A carboxylate is costly to take out of water, and this site scatters aspartates and glutamates among aromatic and aliphatic side chains, many of them on loops. A binder has to cover the nonpolar surface without stranding the charges beside it. The site belongs to a barstar (barnase inhibitor) domain-containing protein from Actinomycetes.

Target sequence: MTQLEFWPDYGAGPLWTEDGKAADLAVLGLPDRLVERLAVWNGQYAEEKVPLPGSGDAEWLREGVALLRRTREALGSSFQIVVTEPWWDEDPI

Starting minibinder, 79 residues: NNSHSVLTEREKHHIWAAARAALLRRLQRGEIDTYEEMRDAAYAFAREDLGLSDDEIEQVADMIDFRMSPLWEIWLGAQ

The predicted pose of the binder on its target:
């Protein structure tokens, strides 16, 4: 099992390898449309998007949670995706 | 010295995340009144609490400054 981190950033992301570099999304074997959605979404990142100190961008945050879920489903048990920011955690309901 | 370690993007991300959390705690306690005070607090935290060397500070300075301005604007808008 390979570990990845999920966090959006300027210029690269949103998936990161254990050695601290952006994961090559095409190499991960994700569907092309999901790769495109991740890239477009990540390219919209800005500091005001996250809910610190304000409320962030609700639509962008919701899309991020949805993309994280779809990426976990697409990669399956071969990868463990870790989040380090609490707003990406999915409700375990 | 044979060490040429450059901070990775992951390390820079975690540095900013820690500094942001520390700044927000001080802002919420009313300990920071100006942008200059907030900026000084971020760099003091990086040096003193995170133990960053001058070289590591140089590697993250552009990132911290770039992210600080919108953080301050968001804070002012929430007051």
């Amino acid at each position: 099992m390979t570990q990845l981190e999920f966090w959006p950033d300027y210029g690269a992301g949103p998936l990161w390898t254990e050695d601290g570099k952006a994961a090559d999304l095409a190499v991960l074997g994700l569907p092309d449309r999901l790769v495109e959605r991740l890239a477009v979404w990540n390219g919209q990142y800005a500091e005001e998007k996250v809910p610190l100190p304000g409320s962030g961008d609700a639509e962008w945050l919701r899309e991020g949670v949805a993309l994280l879920r779809r990426t976990r489903e697409a990669l399956g048990s071969s990868f463990q995706i870790v989040v380090t920011e609490p707003w990406w955690d999915e409700d375990p309901i | 010295n044979n060490s040429h370690s450059v901070l990775t993007e992951r390390e820079k991300h975690h540095i900013w995340a820690a500094a942001r959390a520390a700044l927000l705690r001080r802002l919420q306690r009313g300990e920071i009144d100006t942008y200059e005070e907030m900026r000084d607090a971020a760099y003091a935290f990086a040096r003193e609490d995170l133990g960053l060397s001058d070289d590591e500070i140089e590697q993250v300075a552009d990132m911290i400054d770039f992210r600080m301005s919108p953080l301050w604007e968001i804070w002012l808008g929430a007051q």

All structures here are computed, and every verdict on binding is a prediction drawn from a modeled interface, not a measurement.

The binder meets the target mainly through helices 1 and 3. Helix 1 runs from the target's Glu5 and Gly20, past its Thr84 and Glu85, to its Leu52 and Pro53. Helix 3 lies along the target's Asp9, Tyr10, Glu47, Glu48 and Pro53. Each round modifies the current lead, initially the starting design, and is judged against it.

Here is the prediction for the binder's Ile74 to Val: binding is about flat. On helix 3, isoleucine rests against the target's Glu47, Glu48 and Pro53. Valine, one carbon smaller, keeps Glu48 and Pro53 but lets go of Glu47, while the binder's Arg20 picks up the target's Trp87. The extra carbon seems dispensable, but the starting design remains the current lead.

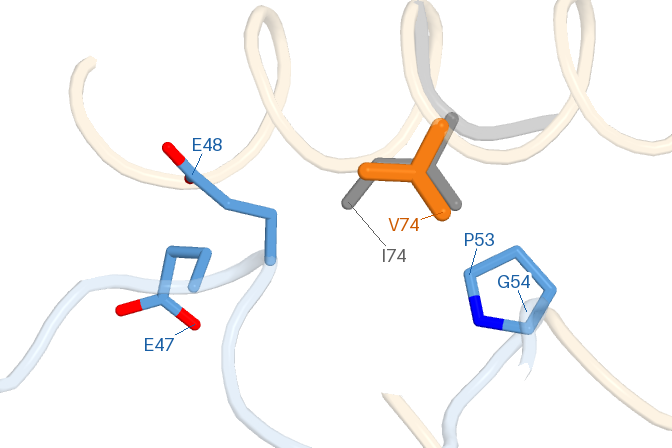
Ile74 to Val, with the old side chain in gray, the new one in orange, and the target's Glu47, Glu48, Pro53 and Gly54 in blue. Throughout, dashed lines are the polar contacts of just the one model drawn; some don't hold up in repeat predictions, and the text doesn't count them.

In the Trp16 to His variant, the predicted bond with the target is far weaker than in the current lead. The binder's Trp16, on helix 1, donates a hydrogen bond to the target's Glu47, and with histidine the binder cannot be placed reliably. Histidine can also be a donor, so the reach or bulk of the indole may be what is missing. Tryptophan stays.

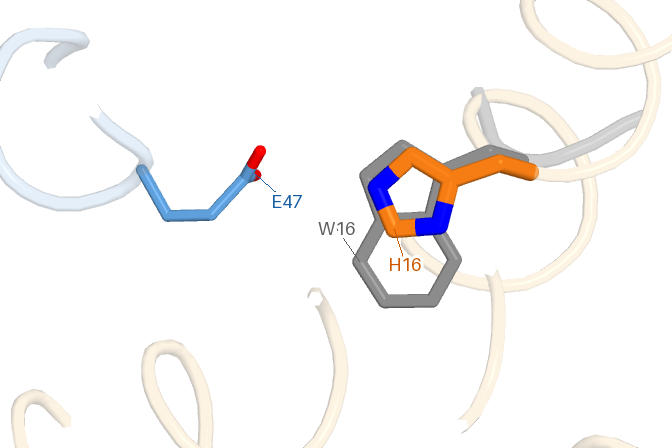
Trp16 to His, laid onto the earlier design's pose, beside the target's Glu47.

The Ala17 to Val variant is predicted to bind the target far more avidly than the current lead. Alanine at this helix 1 position has no steady partner, and valine only grazes the target's Thr84 and Glu85. Nearby, the binder's His13 now lies against Thr84 and hydrogen-bonds to it, while its His14 loses that residue. Valine's own contacts hardly explain so large a gain, so it may act by seating its neighbors better. Val17 is carried forward.

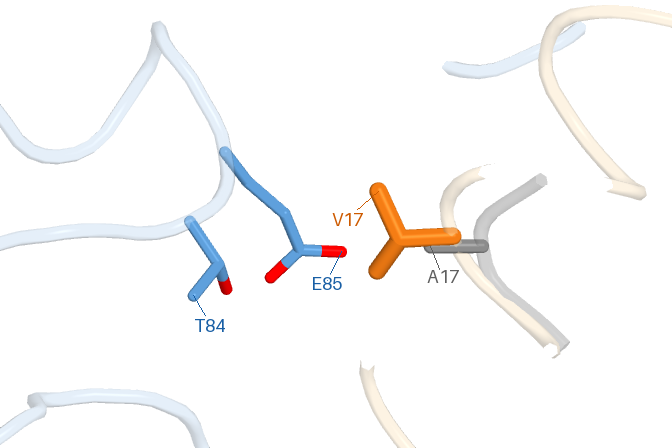
Ala17 to Val, with the target's Thr84 and Glu85.

As for His14 to Asn with Arg67 to His, the binder is expected to end up binding far worse. In the current lead, His14 on helix 1 hydrogen-bonds to the target's Glu5, and Arg67 on helix 3 forms salt bridges with the target's Asp9 and Glu47 while leaning on its Tyr10. The variant has no dependable modeled arrangement. A short, mostly neutral histidine is an unlikely stand-in for arginine between acids, but this round cannot separate the substitutions. Neither is kept.

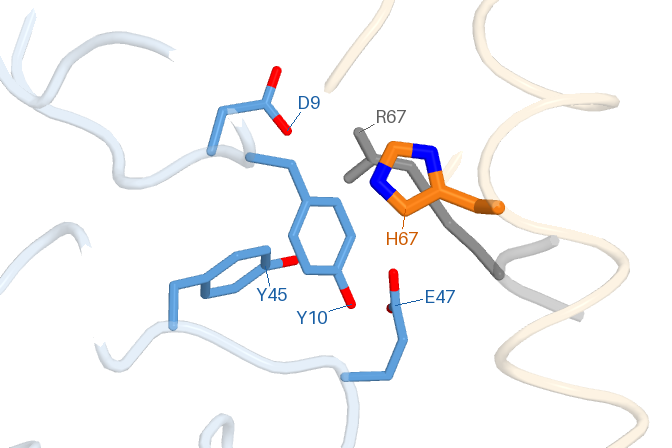
Arg67 to His, with the target's Asp9, Tyr10, Tyr45 and Glu47.

The computed call for His13 to Gln is that binding is sharply down. This helix 1 histidine sits against the target's Trp7 and Thr84 and hydrogen-bonds to the threonine. With glutamine, the binder's position is too uncertain to read contacts from. An amide can hydrogen-bond too, which suggests that the ring's shape and rigidity matter here. His13 stays.

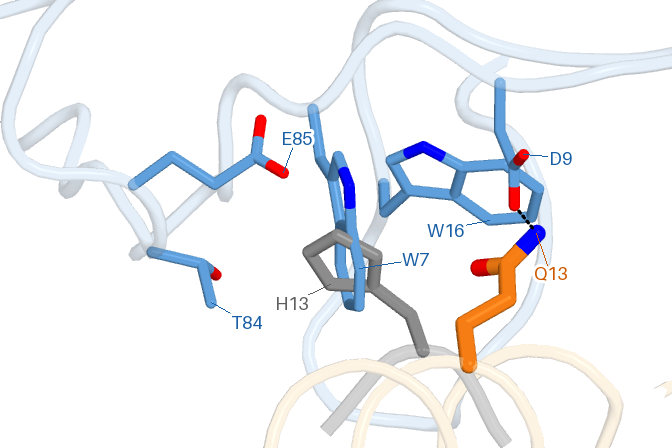
His13 to Gln, among the target's Trp7, Asp9, Trp16, Thr84 and Glu85.

In the Leu24 to Phe variant, the modeled bond with the target is about as strong as in the current lead. Either side chain reaches from helix 1 to the target's Leu52 and Pro53, and the binder's His14 regains the target's Thr84. The ring apparently covers this nonpolar patch no more usefully than leucine does. The current lead is unchanged.

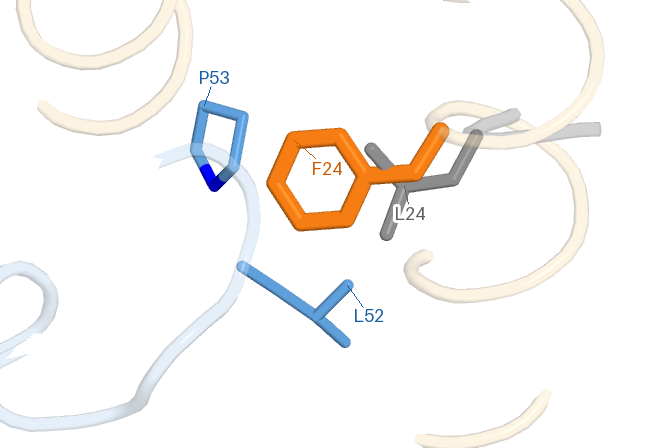
Leu24 to Phe, beside the target's Leu52 and Pro53.

The Arg20 to Lys variant is expected to bind less avidly than the current lead. From helix 1, arginine makes a salt bridge with the target's Glu85 and lies against its Trp87. Lysine turns instead to the target's Leu52, touching it and hydrogen-bonding to its backbone. Positive charge alone seems insufficient, perhaps because arginine's longer reach and flat guanidinium can serve an acid and an aromatic ring together. Arg20 is retained.

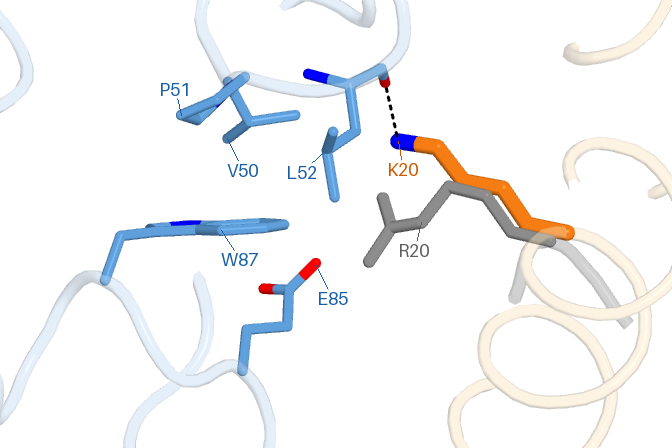
Arg20 to Lys, with the target's Val50, Pro51, Leu52, Glu85 and Trp87.

As for Leu24 to Tyr with Trp75 to Leu, the binder ends up with worse predicted binding. Tyrosine on helix 1 still meets the target's Leu52 and Pro53, and leucine on helix 3 still meets Pro53, so the contacts do not explain the decline. Since phenylalanine is tolerated at position 24, the loss of a broad indole against proline is a reasonable suspect, though tyrosine's hydroxyl could also be responsible. Both substitutions are dropped.

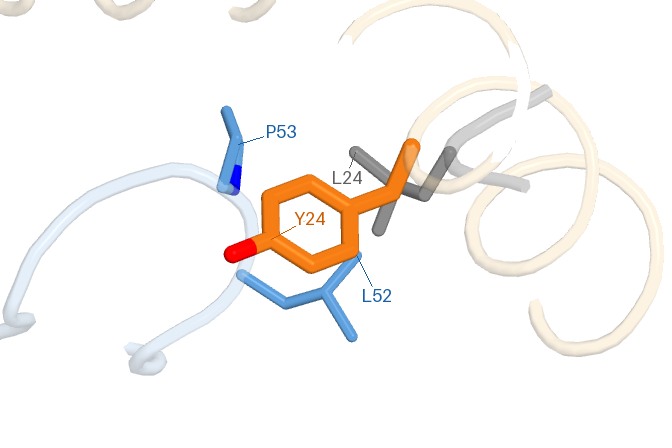
Leu24 to Tyr, beside the target's Leu52 and Pro53.

Here is the prediction for Leu71 to Ser: binding is steeply down. Leucine on helix 3 covers the target's Pro53, whereas serine merely brushes its Glu47. The binder's His14 and Trp16 gain contacts, but its Leu24 leaves Pro53, its Arg67 leaves the target's Tyr10, and its Arg10 loses a backbone hydrogen bond to the target's Gly20. A small polar residue probably leaves the proline poorly covered and lets the interface shift. Leu71 stays.

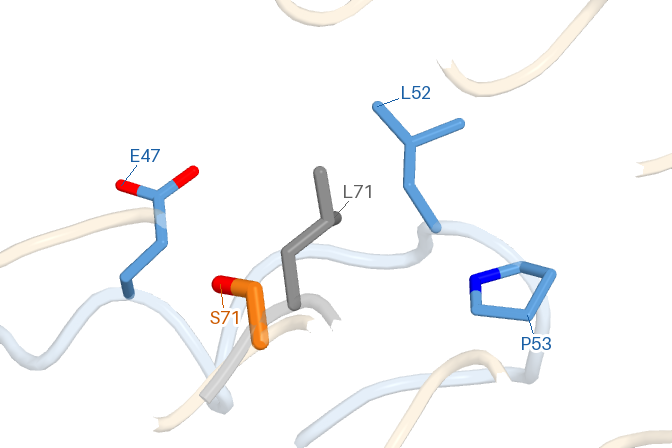
Leu71 to Ser, with the target's Glu47, Leu52 and Pro53.

In the Ala78 to Leu variant, the computed bond with the target is stronger than in the current lead. Alanine, near the end of helix 3, makes no consistent contact. Leucine reaches the target's Pro53, joining the binder's Leu24, Leu71, Ile74 and Trp75 around it. The gain plausibly comes from burying more nonpolar surface. Leu78 joins Val17 in the current lead.

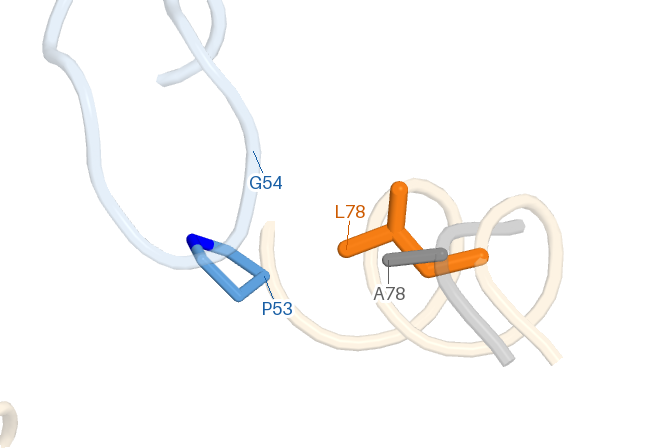
Ala78 to Leu, beside the target's Pro53 and Gly54.

The variant combining Leu24 to Val and Ile74 to Val is predicted to bind more avidly than the current lead. Both positions keep their target partners: Leu52 and Pro53 for position 24, Glu48 and Pro53 for position 74. The binder's Trp16 now touches and hydrogen-bonds to the target's Glu47, its Arg67 loses the salt bridge to that acid, and its Val17 settles against the target's Glu85. Smaller side chains may let the helices sit differently. Val74 alone makes little difference in the starting design, which hints at Val24 or the combination, but Val24 is never tested alone. Both are carried forward.

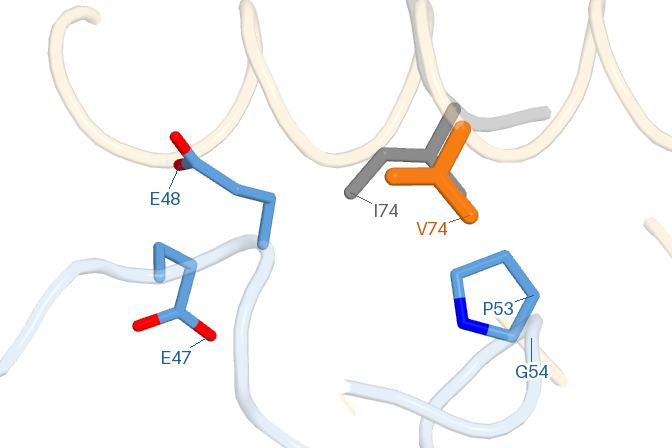
Ile74 to Val, with the target's Glu47, Glu48, Pro53 and Gly54.

As for Leu78 to Trp, the modeled binder ends up binding worse. Leucine contacts the target's Pro53 and Gly54, while tryptophan keeps only the glycine. The binder's Arg67 recovers its salt bridge with the target's Glu47, but its Arg20 loses one there, and its Trp16 and Pro70 lose packing. The indole may be too bulky to fit beside the proline from this end of helix 3. Leu78 remains.

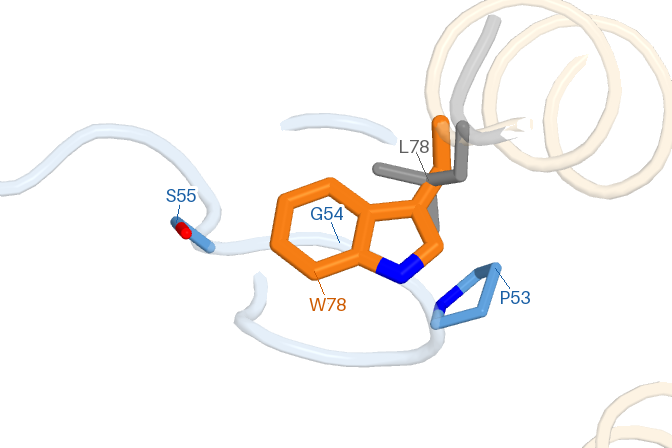
Leu78 to Trp, with the target's Pro53, Gly54 and Ser55.

The call for Glu9 to Pro is that predicted binding is essentially flat. This glutamate, at the start of helix 1, touches the target's Trp16 and sits near the like charge of its Asp9. Proline keeps the tryptophan contact, removes the charge and is generally tolerated in a helix's first turn. Contacts elsewhere are both gained and lost, so the repulsion may be mild or its relief offset. The current lead keeps Glu9.

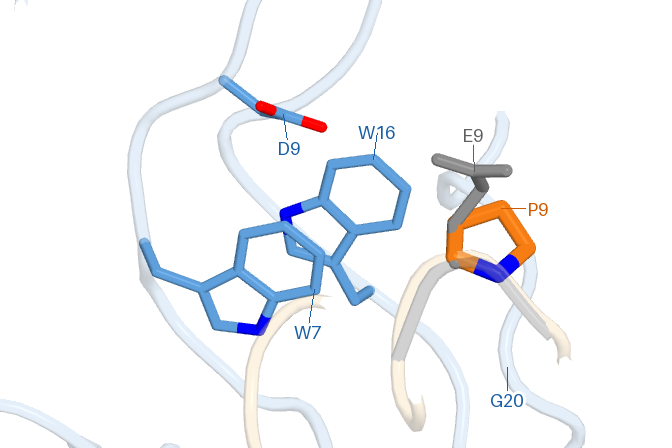
Glu9 to Pro, among the target's Trp7, Asp9, Trp16 and Gly20.

In the Arg10 to Asn variant, the bond with the target is predicted to be weaker than in the current lead. Arginine, early in helix 1, lies along the target's Glu5 and Gly20 and forms a salt bridge with Glu5. Asparagine touches both but trades the bridge for hydrogen bonds to the target's Trp7 and Thr17 backbone. Farther off, the binder's Trp16 and Arg67 lose the target's Glu47 and Tyr10, respectively. The new neutral bonds apparently do not repay these losses, and the substitution is set aside.

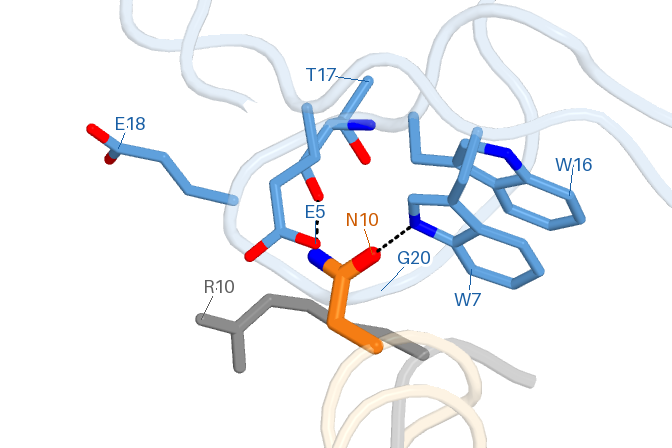
Arg10 to Asn, with target residues including Glu5, Trp7, Thr17 and Gly20.

The variant with Arg10 to Pro and Leu71 to Gln is expected to bind far less avidly than the current lead. No trustworthy placement of the binder emerges. Proline on helix 1 cannot supply arginine's salt bridge to the target's Glu5, and glutamine on helix 3 puts a polar amide where leucine covers the target's Pro53. Other rounds suggest that both could hurt, but their shares are unknown. Neither is adopted.

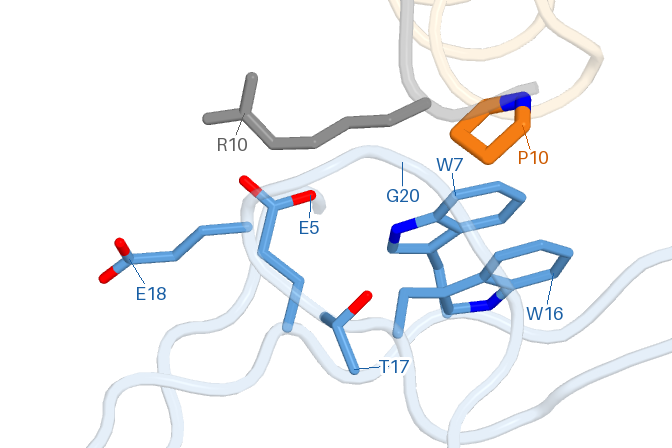
Arg10 to Pro, laid onto the earlier design's pose, near the target's Glu5, Trp7 and Gly20.

As for Arg10 to His with His13 to Arg, both on helix 1, the binder ends up far worse in computed binding. His10 holds the target's Glu5 by a hydrogen bond in place of a salt bridge. Arg13 stays on the target's Trp7 but abandons its Thr84, touching its Trp16 and pairing with its Asp9 instead. A new salt bridge is thus no guarantee of a gain, although neither substitution can be blamed alone. The current lead stands.

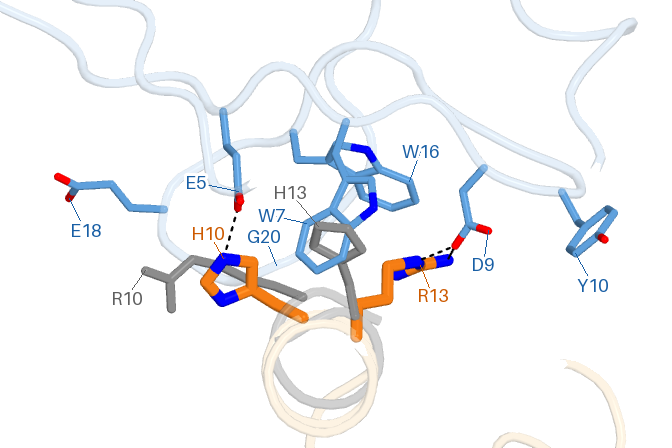
Arg10 to His and His13 to Arg, with target residues including Glu5, Trp7, Asp9, Trp16 and Gly20.

Here is the prediction for Arg10 to Ala: binding is down. Alanine stays against the target's Gly20 and makes a backbone hydrogen bond with it, but cannot reach its Glu5. The binder's His13 and His14 also lose the target's Thr84. As with asparagine, the salt bridge to Glu5 is gone, which makes it the likeliest common cause. Arg10 is kept.

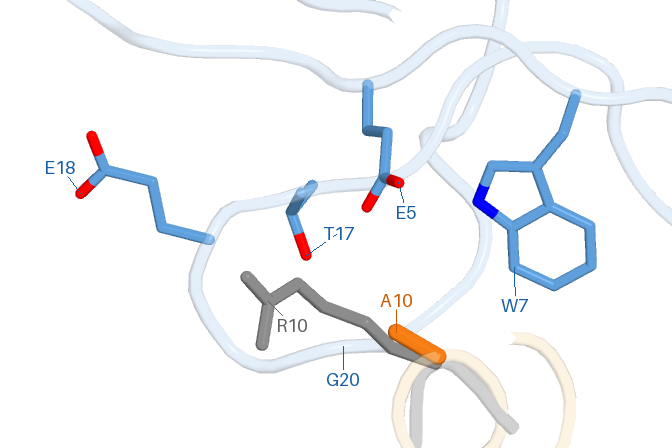
Arg10 to Ala, with the target's Glu5, Trp7, Thr17, Glu18 and Gly20.

In the Trp16 to Lys variant, the modeled bond with the target is much weaker than in the current lead. The binder's tryptophan both rests on and hydrogen-bonds to the target's Glu47. Lysine, despite its complementary charge, only skims that acid and the target's Tyr45. The binder's Arg20 also shifts from the target's Glu85 and Trp87 toward its Leu52, and the binder's Phe66 loses the target's Tyr10. Together with the histidine result, this suggests that the large, rigid indole braces the surrounding interface. Trp16 stays.

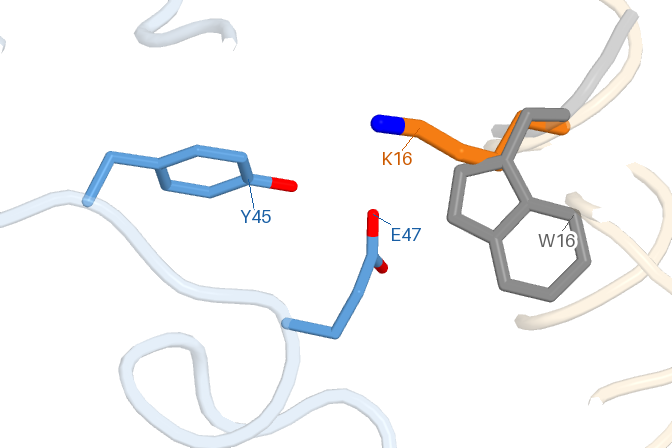
Trp16 to Lys, beside the target's Tyr45 and Glu47.

The variant pairing Arg20 to Leu with Arg67 to Val is predicted to bind far less avidly than the current lead. Arg20 on helix 1 bridges the target's Glu47 and Glu85 and lies against its Trp87. Arg67 on helix 3 pairs with the target's Asp9, hydrogen-bonds to its Tyr45 and touches its Tyr10 and Glu47. The variant's binding geometry is unresolved, but nonpolar replacements would presumably leave these acids short of partners. Their separate effects are unknown, and neither is kept.

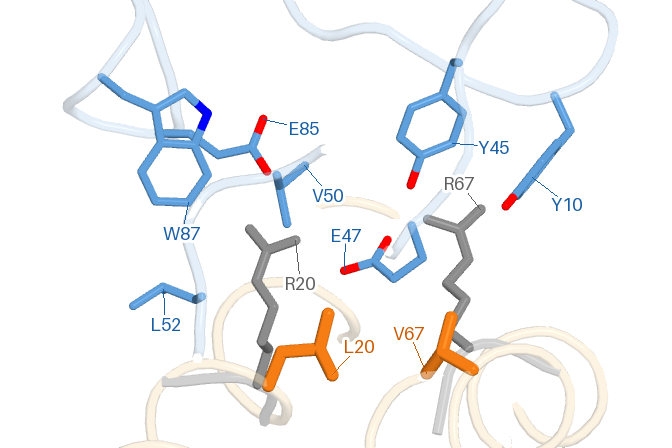
Arg20 to Leu and Arg67 to Val, laid onto the earlier design's pose, near the target's Tyr10, Tyr45, Glu47, Glu85 and Trp87.

The best design of the series carries Ala17 to Val, Leu24 to Val, Ile74 to Val and Ala78 to Leu. Its predicted binding is far better than that of the start, and its interface is modeled with confidence.

Final sequence: NNSHSVLTEREKHHIWVAARAALVRRLQRGEIDTYEEMRDAAYAFAREDLGLSDDEIEQVADMIDFRMSPLWEVWLGLQ

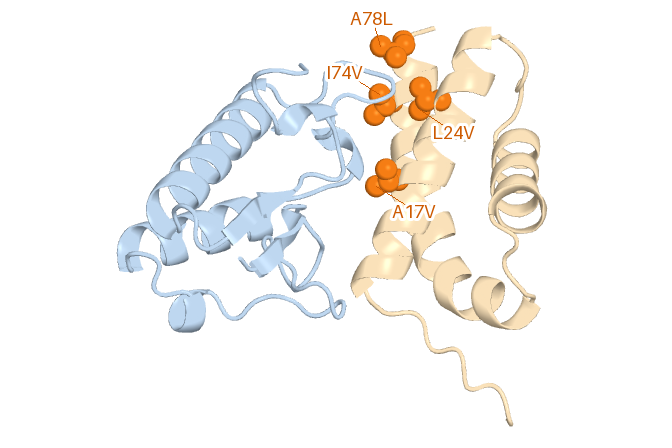
The whole final complex, with the target in pale blue, the binder in pale orange, and the side chains that differ from the start as orange spheres.

The predictions favor a binder that meets this target's acids with arginine: Arg10 for the target's Glu5, Arg20 for its Glu47 and Glu85, and Arg67 for its Asp9, though the case for Arg67 rests on contacts and paired substitutions. In the middle of helix 1, they favor His13 against the target's Trp7 and Thr84, Trp16 against its Glu47, and valine over alanine at position 17.

Around the target's Pro53, they favor fitted nonpolar side chains: leucine at binder positions 71 and 78, valines together at 24 and 74, and probably tryptophan at 75. More bulk is no general remedy, since phenylalanine adds no predicted benefit at 24 and tryptophan sets the design back at 78. Binder position 9 tolerates proline as well as glutamate. The changes to avoid are a small polar residue at 71, loss of the charge at 10, and replacements that keep only a charge or a hydrogen-bond donor while losing the shape, such as lysine at 20, glutamine at 13, and histidine or lysine at 16.